How does a small helical protein grip a surface made largely of strands and loops, where exposed aromatic and aliphatic side chains lie among polar and charged ones? It must cover the greasy patches while offering partners to the polar groups it buries. That is the problem this site on a DUF4397 domain-containing protein from a Xanthomonadales bacterium poses for a 70-residue minibinder. All structures and outcomes here are computed, not measured.

Target sequence: MKIVYRYVLLASLVGLGGCGGKDIQLAIDGQSDAMNAVSAFVVPNSQGGHSIQITNYPVDMGASYDYGKIRPTEPGHYRLDLNVIKAPAAGKVPLSVGEYAPRPGNQSPKDKLVWARLMRFEEGSEQKVVDLSGDAFEGSVSITSADGDAVSGRIDVSDGKSSIRGDFSAKLLN

Starting binder: SLFDLPKIGDPERDRAFRERFREIERAAREKGRDEDEVEQGAQNIKYIYEDAPDAALAAAAAFLAEIRAR

Predicted starting complex, target first:
């Protein structure tokens, strides 16, 4: 452990270039990495919020979200789990364009980023390698457009050691 | 789980909140629901209880109904 987290991974990105795809930039306890957003879904929950799931592996999700299909299964798989809530509600609500932050001003919970969590498959199982939750981090997740089931957004979150930054396009599920 | 639930100092609401979470845990186990799904819903409800307790109680009831329906 002590060797891996102390090294900058800049050399591991040689030859990849930043010209293609939607890369999400990662820092995991100070180590740089990236994930290409291959699949992305927005899922309404029964608390008036939404889960945003982004993977660097393809997921053939049907019309309904399937928690069994989303899990990483191979080394190199990343799953990003964002949770946003505009206002508490009993049941599902439409997704709202806007900015969600860990401390959304004096009214809580409103426009809240509840967590930003990164999972990585390593050593035969899914590991939570970044856990930005509660009030202990900075930044935001923004929904920049929501047109039918097509969603666009931006991620910019950090706790000083770990960070997640990038853009995404996702499909809104029922 | 039950031992980490937030409180607001209103005995009736705090008790109702605890009872709702017991129901959620039991229903999720009986239905064999995915652990990440249940944890996500439970953590959402916990985060809103202190600032919006009646909304959190209503959301917990809605979540329980969703678990039982699937």
């Amino acid at each position: 452990m002590k060797i891996v987290y102390r090294y900058v991974l800049l050399a591991s990105l040689v030859g990849l270039g930043g010209c293609g795809g939607k890369d999400i930039q990662l820092a995991i306890d100070g180590q740089s990495d990236a994930m290409n957003a291959v699949s992305a879904f927005v899922v309404p929950n029964s608390q008036g919020g939404h889960s945003i799931q982004i993977t660097n592996y393809p997921v053939d999700m049907g019309a309904s979200y399937d928690y069994g299909k989303i899990r990483p299964t191979e080394p190199g798989h990343y799953r990003l789990d964002l949770n946003v809530i505009k206002a508490p509600a009993a049941g599902k609500v439409p997704l709202s364009v806007g900015e969600y932050a860990p401390r959304p001003g004096n009214q809580s919970p409103k426009d809240k980023l509840v967590w930003a969590r990164l999972m990585r498959f390593e050593e035969g199982s899914e590991q939570k390698v970044v856990d930005l939750s509660g009030d202990a981090f900075e930044g935001s997740v923004s929904i920049t457009s929501a047109d039918g089931d097509a969603v666009s957004g931006r991620i910019d979150v950090s706790d000083g050691k770990s960070s997640i930054r990038g853009d995404f396009s996702a499909k809104l599920l029922n | 789980s039950l031992f980490d639930l937030p409180k607001i100092g209103d005995p009736e609401r705090d008790r109702a909140f605890r009872e709702r979470f017991r129901e959620i845990e039991r229903a999720a186990r009986e239905k064999g629901r995915d652990e990440d799904e249940v944890e996500q819903g439970a953590q959402n409800i916990k985060y809103i209880y202190e600032d919006a307790p009646d909304a959190a109680l209503a959301a917990a009831a809605a979540f329980l109904a969703e678990i039982r329906a699937r």

Each variant mutates the incumbent, the best binder so far, and is compared with it.

## Position 49

Q: The binder's Y49, in helix 2, has no steady contact with the target. Does Y to R at position 49 improve predicted binding?

A: Yes, and this variant becomes the incumbent. R49 makes no steady contact either, but binder I48 now packs against target I85, and binder D51 forms a salt bridge with target K110. The benefit seems indirect, perhaps from how the helix settles.

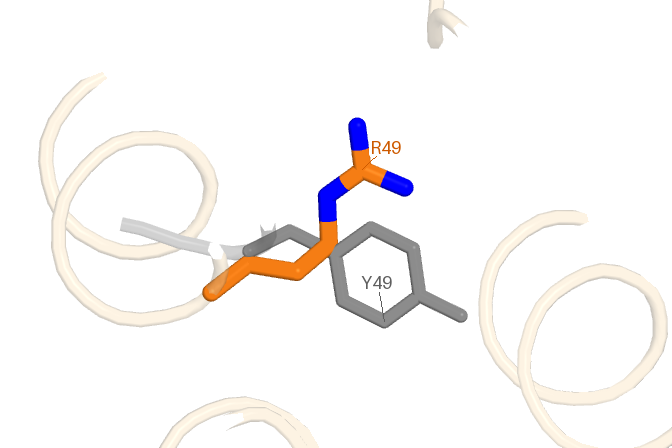
Y to R at position 49, with no target residue close enough to draw; in close-ups the old side chain is gray, the new one orange and target residues blue. Each close-up shows one of several predicted models, with close polar atoms joined by dashes; some don't hold up in repeat predictions, and the text doesn't count them.

## Position 40

Q: Binder Q40, in helix 2, hydrogen-bonds to target S51 and lies against target N83 and W115. Is Q to V at position 40 tolerated without loss of predicted affinity?

A: No, predicted affinity falls sharply. V40 keeps only the W115 contact. This partly polar spot probably needs both the reach and the amide of glutamine.

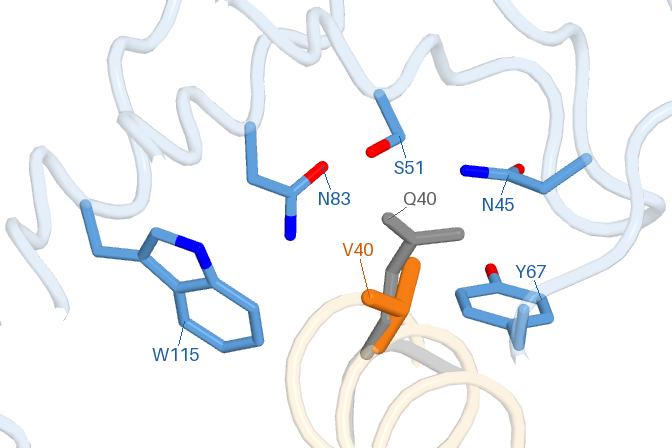
Q to V at position 40, with target N45, S51, Y67, N83 and W115.

## Position 37

Q: Binder E37, in helix 2, rests against target Y67. Would ordering E to M at position 37 give me a better predicted binder?

A: No, a much worse one, with no reliable placement on the target. Methionine could also lie against a ring, so the lost negative charge may be what matters.

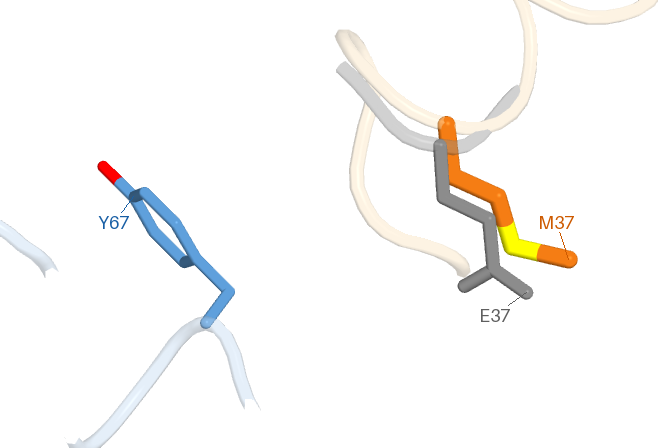
E to M at position 37, with target Y67.

## Positions 40, 50 and 59

Q: In the binder, Q40 meets target S51, N83 and W115, E50 has no steady partner, and A59 in helix 3 grazes target Q47, A89 and A90. True or false: Q to A at position 40, E to L at position 50 and A to L at position 59 would cost predicted binding.

A: True, a great deal, and the binding mode becomes uncertain. Losing Q40 is a likely contributor, given the valine result, though the other mutations may share the blame.

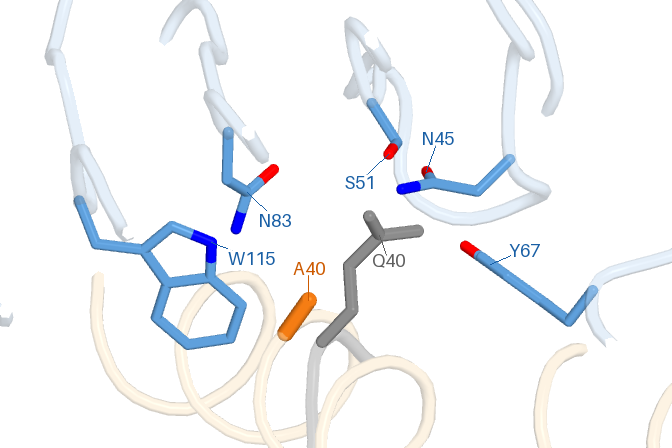
Q to A at position 40, with target N45, S51, Y67, N83 and W115.

## Positions 43, 44 and 59

Q: In binder helix 2, Q43 leans on target W115, while N44 hydrogen-bonds to target Q47 and N83 and touches I85. Binder A59 skims the target. Do Q to F at position 43, N to Y at position 44 and A to Y at position 59 do anything to predicted binding?

A: Yes, they weaken it severely, leaving no dependable pose. The new rings may crowd the interface, and N44's amide is gone, but these effects cannot be separated.

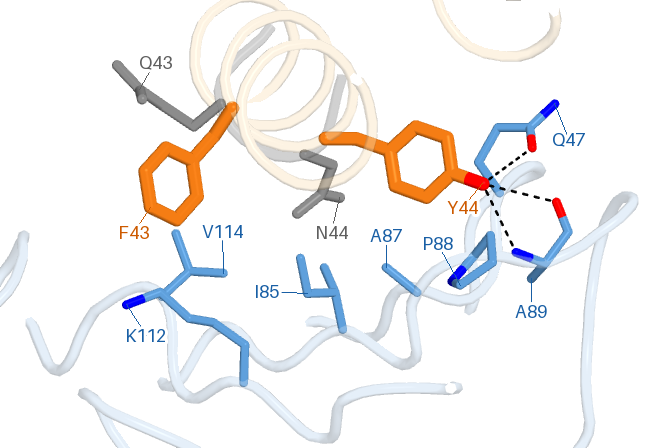
N to Y at position 44 and Q to F at position 43, with target Q47, I85, A87, P88, A89, K112 and V114.

## Positions 55, 62 and 69

Q: In binder helix 3, A55 just reaches target P88, A62 brushes target S46, and A69 has no steady contact. How do A to L at position 55, A to E at position 62 and A to S at position 69 alter predicted recognition?

A: Recognition is predicted to improve, making this the new incumbent. L55 covers the target's P88, A89 and A90 loop, while E62 and S69 hold no steady contacts. Binder Q40 switches its hydrogen bond from target S51 to N83, and binder I48 leaves P88. Leucine on a nonpolar loop is a plausible explanation, although no variant isolates it.

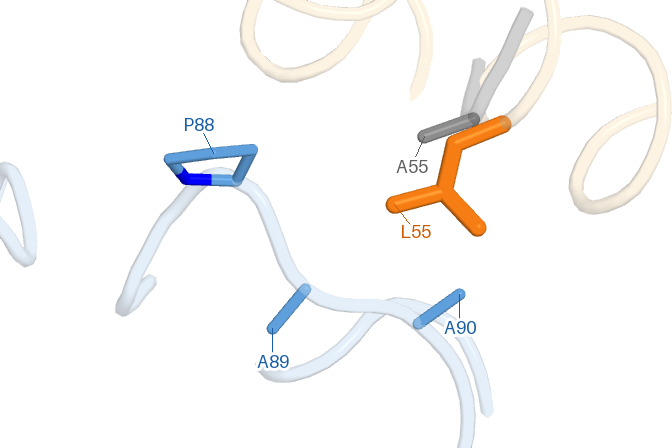
A to L at position 55, with target P88, A89 and A90.

## Position 66

Q: Binder E66, in helix 3, only brushes target S46. Does E to K at position 66 improve predicted binding?

A: No, it makes it much worse, and no convincing complex emerges. So faint a contact cannot explain this; added positive charge may be unwelcome at a site already bearing lysines and arginines.

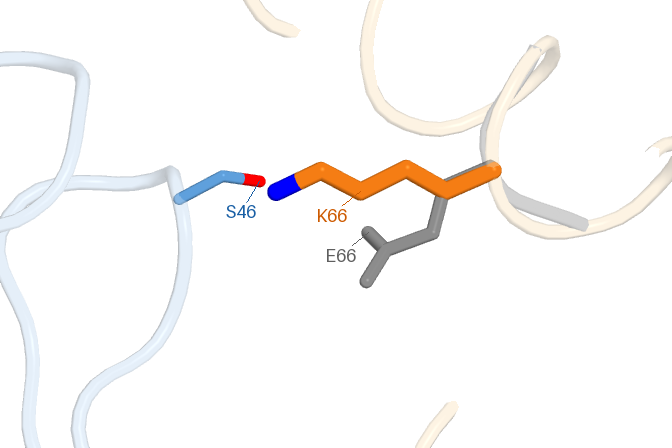
E to K at position 66, laid onto the earlier design's pose, with target S46.

## Positions 13, 21 and 65

Q: Binder R13 and F21 in helix 1, and A65 in helix 3, have no steady target partners. Are R to L at position 13, F to M at position 21 and A to E at position 65 tolerated?

A: Yes, with predicted affinity about unchanged, so the incumbent stays. The new side chains also keep off the interface, though binder I48 regains target P88.

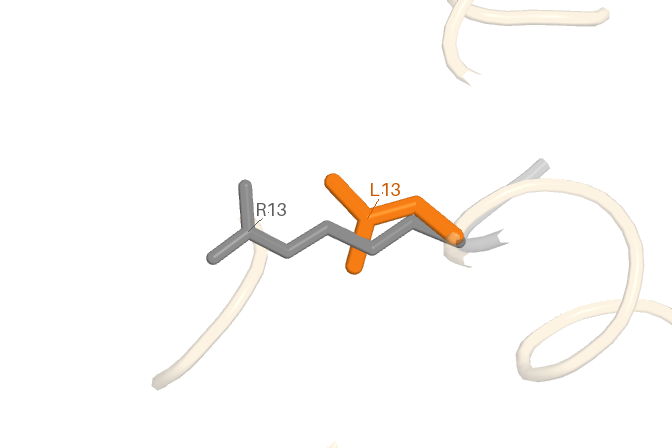
R to L at position 13, with no target residue close enough to draw.

## Positions 13, 22 and 65

Q: Binder R22, in helix 1, lacks steady target contact, like R13 and A65. Would ordering R to L at position 13, R to E at position 22 and A to E at position 65 give me a better predicted binder?

A: No, a worse one. None of the replacements engages the target, yet binder Y47 loses target A87 and binder L55 loses A90, while binder I48 and A59 pick up P88 and A90 respectively. Comparison with the previous variant casts suspicion on E22, perhaps acting through the fold, but position 21 differs too.

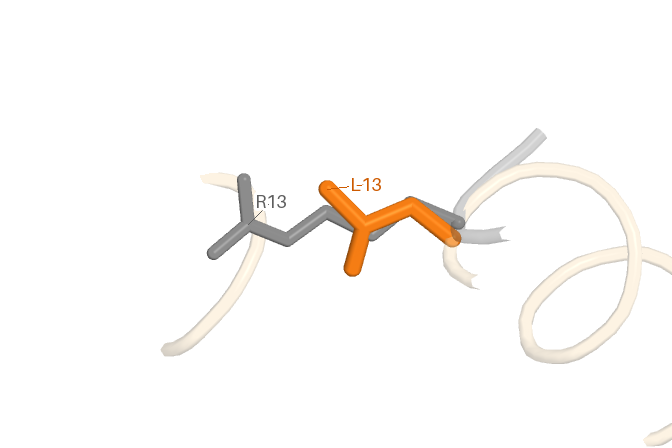
R to L at position 13, with no target residue near enough to show.

## Position 37

Q: Binder E37 still lies against target Y67. True or false: E to V at position 37 would cost predicted binding.

A: True. V37 loses Y67, and binder D36 loses its salt bridge to target R71, although binder I48 and A52 gain contact with target P88. Taken with the methionine result, this suggests that a nonpolar side chain cannot stand in for the acid.

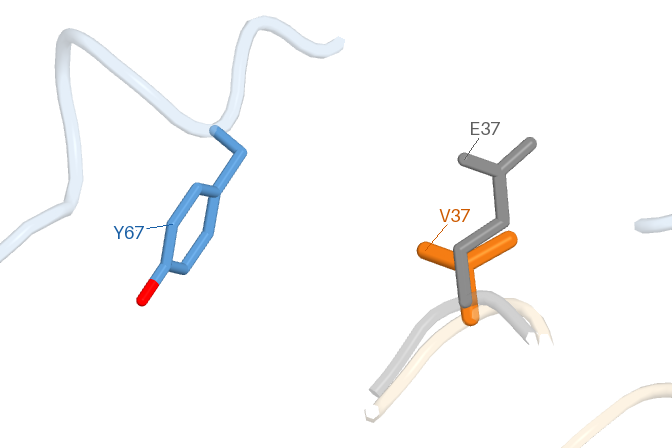
E to V at position 37, with target Y67.

## Positions 49, 52 and 69

Q: Binder R49 and S69 have no steady partners, and A52, in a loop, grazes target P88. Do R to Y at position 49, A to D at position 52 and S to R at position 69 do anything to predicted binding?

A: Not really, and the incumbent stays. D52 still only grazes P88, Y49 and R69 remain unengaged, and binder I45 gains target Q47. Since restoring Y49 costs nothing overall here, arginine's earlier advantage may depend on context.

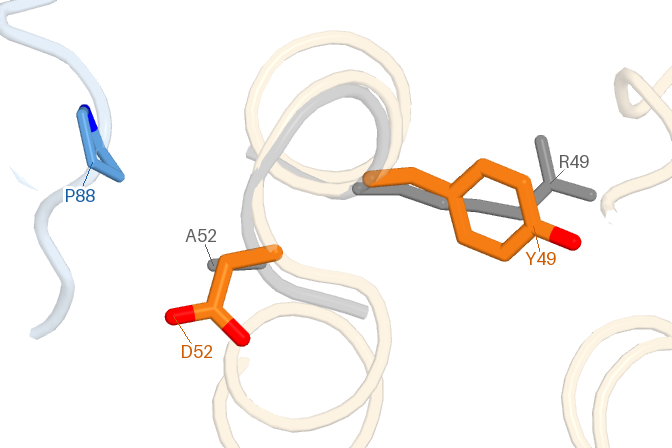
A to D at position 52 and R to Y at position 49, with target P88.

## Positions 39, 40 and 47

Q: In binder helix 2, E39 touches target W115 and pairs with R117, Q40 meets target N83 and W115, and Y47 lies across target I85, A87, K110 and K112. How do E to D at position 39, Q to M at position 40 and Y to D at position 47 alter predicted recognition?

A: Predicted recognition worsens greatly, and the binder shifts. D39 loses the salt bridge, and M40 keeps its packing without the hydrogen bond. D47 pairs with target K112 and moves toward G105, S108 and P109, while the binder's bridges to target R71 break. The new contacts apparently cannot repay these combined losses.

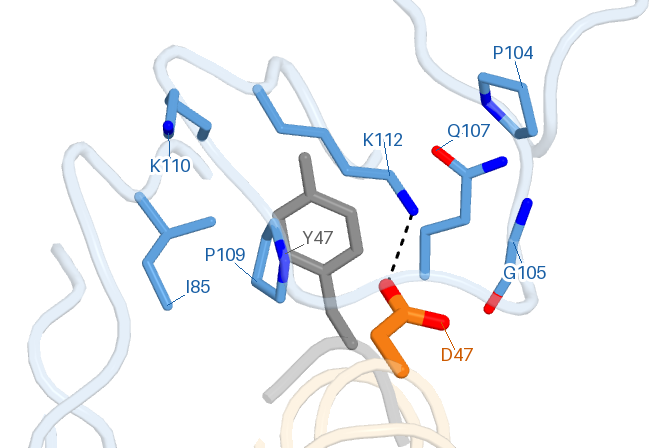
Y to D at position 47, with target I85, P104, G105, Q107, P109, K110 and K112.

## Positions 36, 44 and 48

Q: In binder helix 2, D36 pairs with target R71 and R79 but sits near the like-charged D81. Binder N44 bonds to target Q47 and N83, and binder I48 contacts target Q47 and I85. Do D to V at position 36, N to T at position 44 and I to N at position 48 improve predicted binding?

A: No, they make it far worse, with no trustworthy pose. Any relief from repulsion is probably outweighed by losing the acid, the amide and the nonpolar cover together.

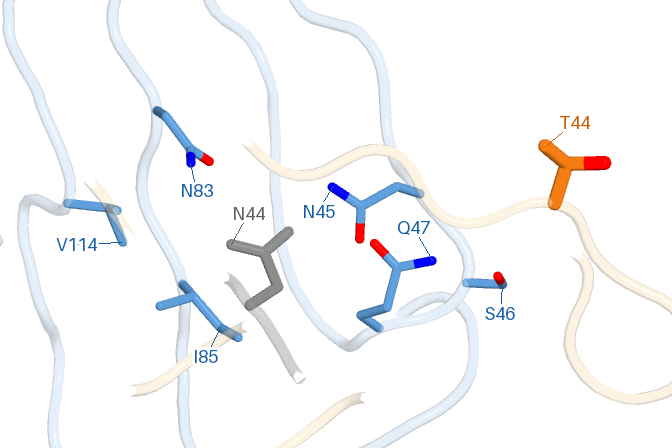
N to T at position 44, laid onto the earlier design's pose, with target N45, S46, Q47, N83, I85 and V114.

## Position 39

Q: Binder E39 lies on target W115 and forms a salt bridge with target R117. Is E to R at position 39 tolerated?

A: No, predicted affinity drops steeply. R39 finds no steady partner, plausibly repelled by R117. Binder Q43 bonds to R117 instead, binder Q40 moves from target N83 to D81, and binder D36 loses target R71.

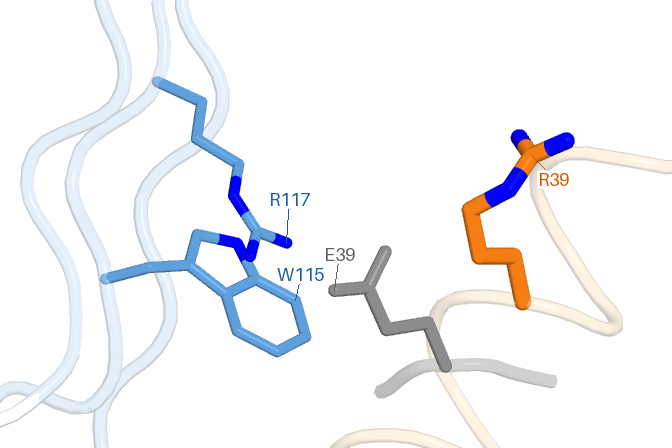
E to R at position 39, with target W115 and R117.

## Positions 34, 43 and 44

Q: Binder D34, in the loop before helix 2, touches target Y67 and pairs with R71. Binder Q43 rests on target W115, and binder N44 bonds to target Q47 and N83. Would ordering D to Y at position 34, Q to F at position 43 and N to L at position 44 give me a better predicted binder?

A: No, a far worse one, whose position is unresolved. Extra hydrophobic surface seems a poor trade for these polar interactions, though no single mutation can be blamed.

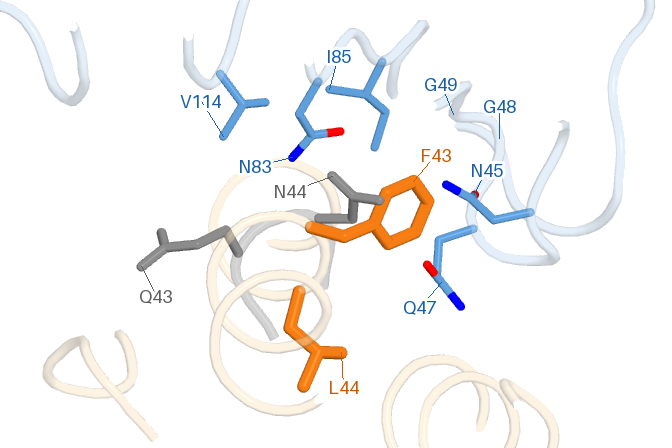
N to L at position 44 and Q to F at position 43, laid onto the earlier design's pose, with target N45, Q47, G48, G49, N83, I85 and V114.

## Position 44

Q: Binder N44 hydrogen-bonds to target Q47 and N83, beside I85. True or false: N to Q at position 44 would cost predicted binding.

A: True, and heavily; no reliable pose remains. Glutamine keeps the amide but adds a methylene, so this spot appears to need asparagine's exact reach as well as its chemistry.

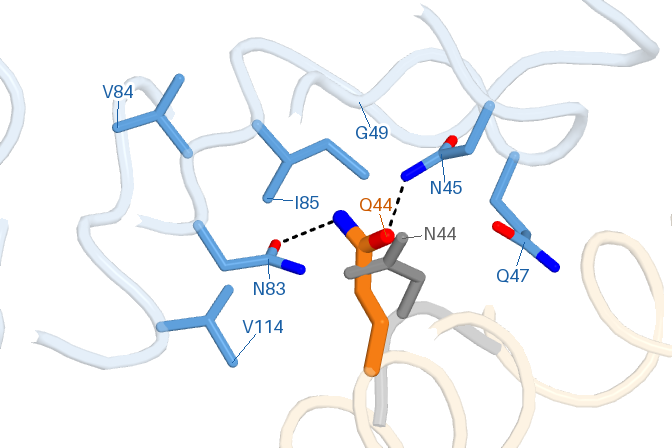
N to Q at position 44, with target N45, Q47, G49, N83, V84, I85 and V114.

## Position 63

Q: Binder F63, in helix 3, makes only glancing contact with target Q47. Does F to L at position 63 do anything to predicted binding?

A: Yes, it weakens it. L63 still grazes Q47, and binder I48 and A52 gain target P88, but binder D36 loses both salt bridges and binder E37 leaves target Y67. The ring may help hold the binder's helices in register.

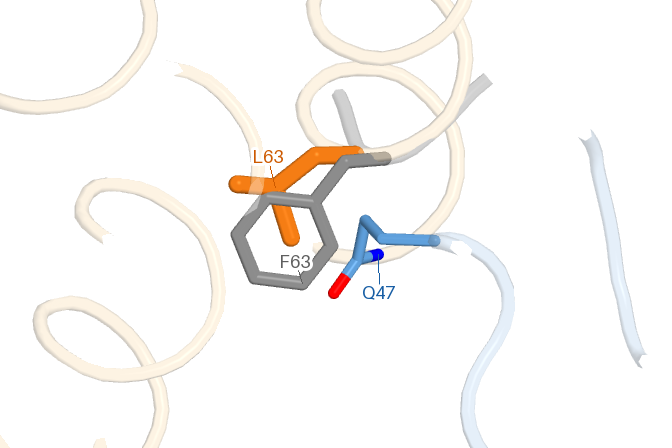
F to L at position 63, with target Q47.

## Position 40

Q: Binder Q40 hydrogen-bonds to target N83 and lies against W115. How does Q to Y at position 40 alter predicted recognition?

A: Predicted recognition worsens greatly. Y40 packs against target S51, N83 and W115 but makes no hydrogen bond. Every replacement tried here removes the amide, which packing alone seemingly cannot replace.

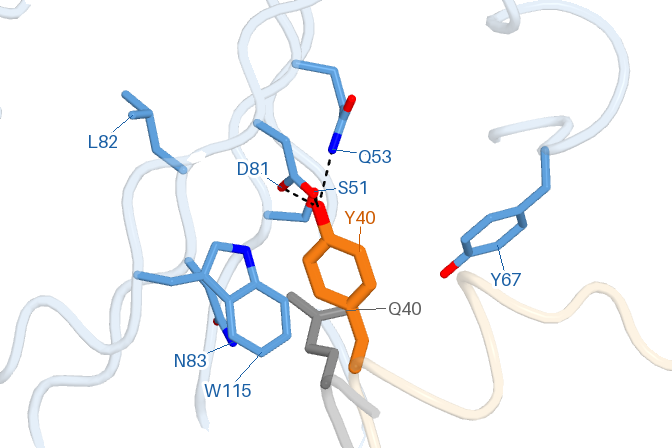
Q to Y at position 40, with target S51, Q53, Y67, D81, L82, N83 and W115.

## What the predictions favor

The best design carries Y to R at position 49, A to L at position 55, A to E at position 62 and A to S at position 69. It is predicted to bind far better than the start, with a confidently modelled interface.

Final binder: SLFDLPKIGDPERDRAFRERFREIERAAREKGRDEDEVEQGAQNIKYIREDAPDLALAAAAEFLAEIRSR

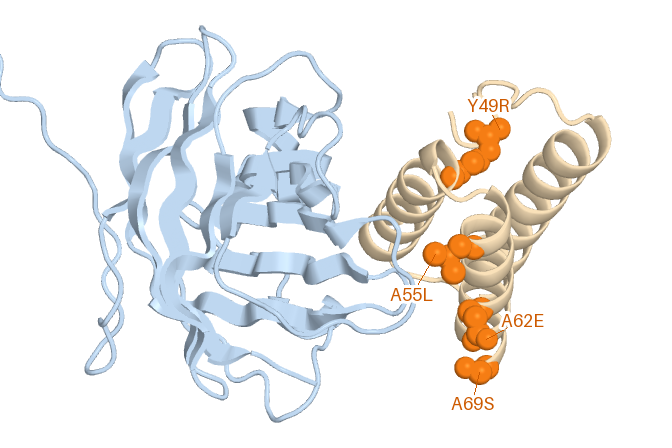
The final complex, with the target pale blue, the binder pale orange and side chains that differ from the start as orange spheres.

Helix 2 carries most of the interface. The predictions favor acids at its start: binder D34 and D36 toward target R71, D36 also toward R79, E37 against Y67, and E39 toward R117. In the middle they favor amides, with binder Q40 and N44 bonding to target N83, N44 also to Q47, and Q43 resting on W115. Farther along, binder Y47 and I48 cover target I85, binder D51 pairs with target K110, and binder L55 covers the target's P88 to A90 loop. Support is firmest for binder E37, E39, Q40 and N44, each tested alone.

The predictions argue against reversing the charge at binder position 39 or 66, trading the interface's acids and amides for nonpolar or aromatic groups, lengthening N44, or shrinking F63.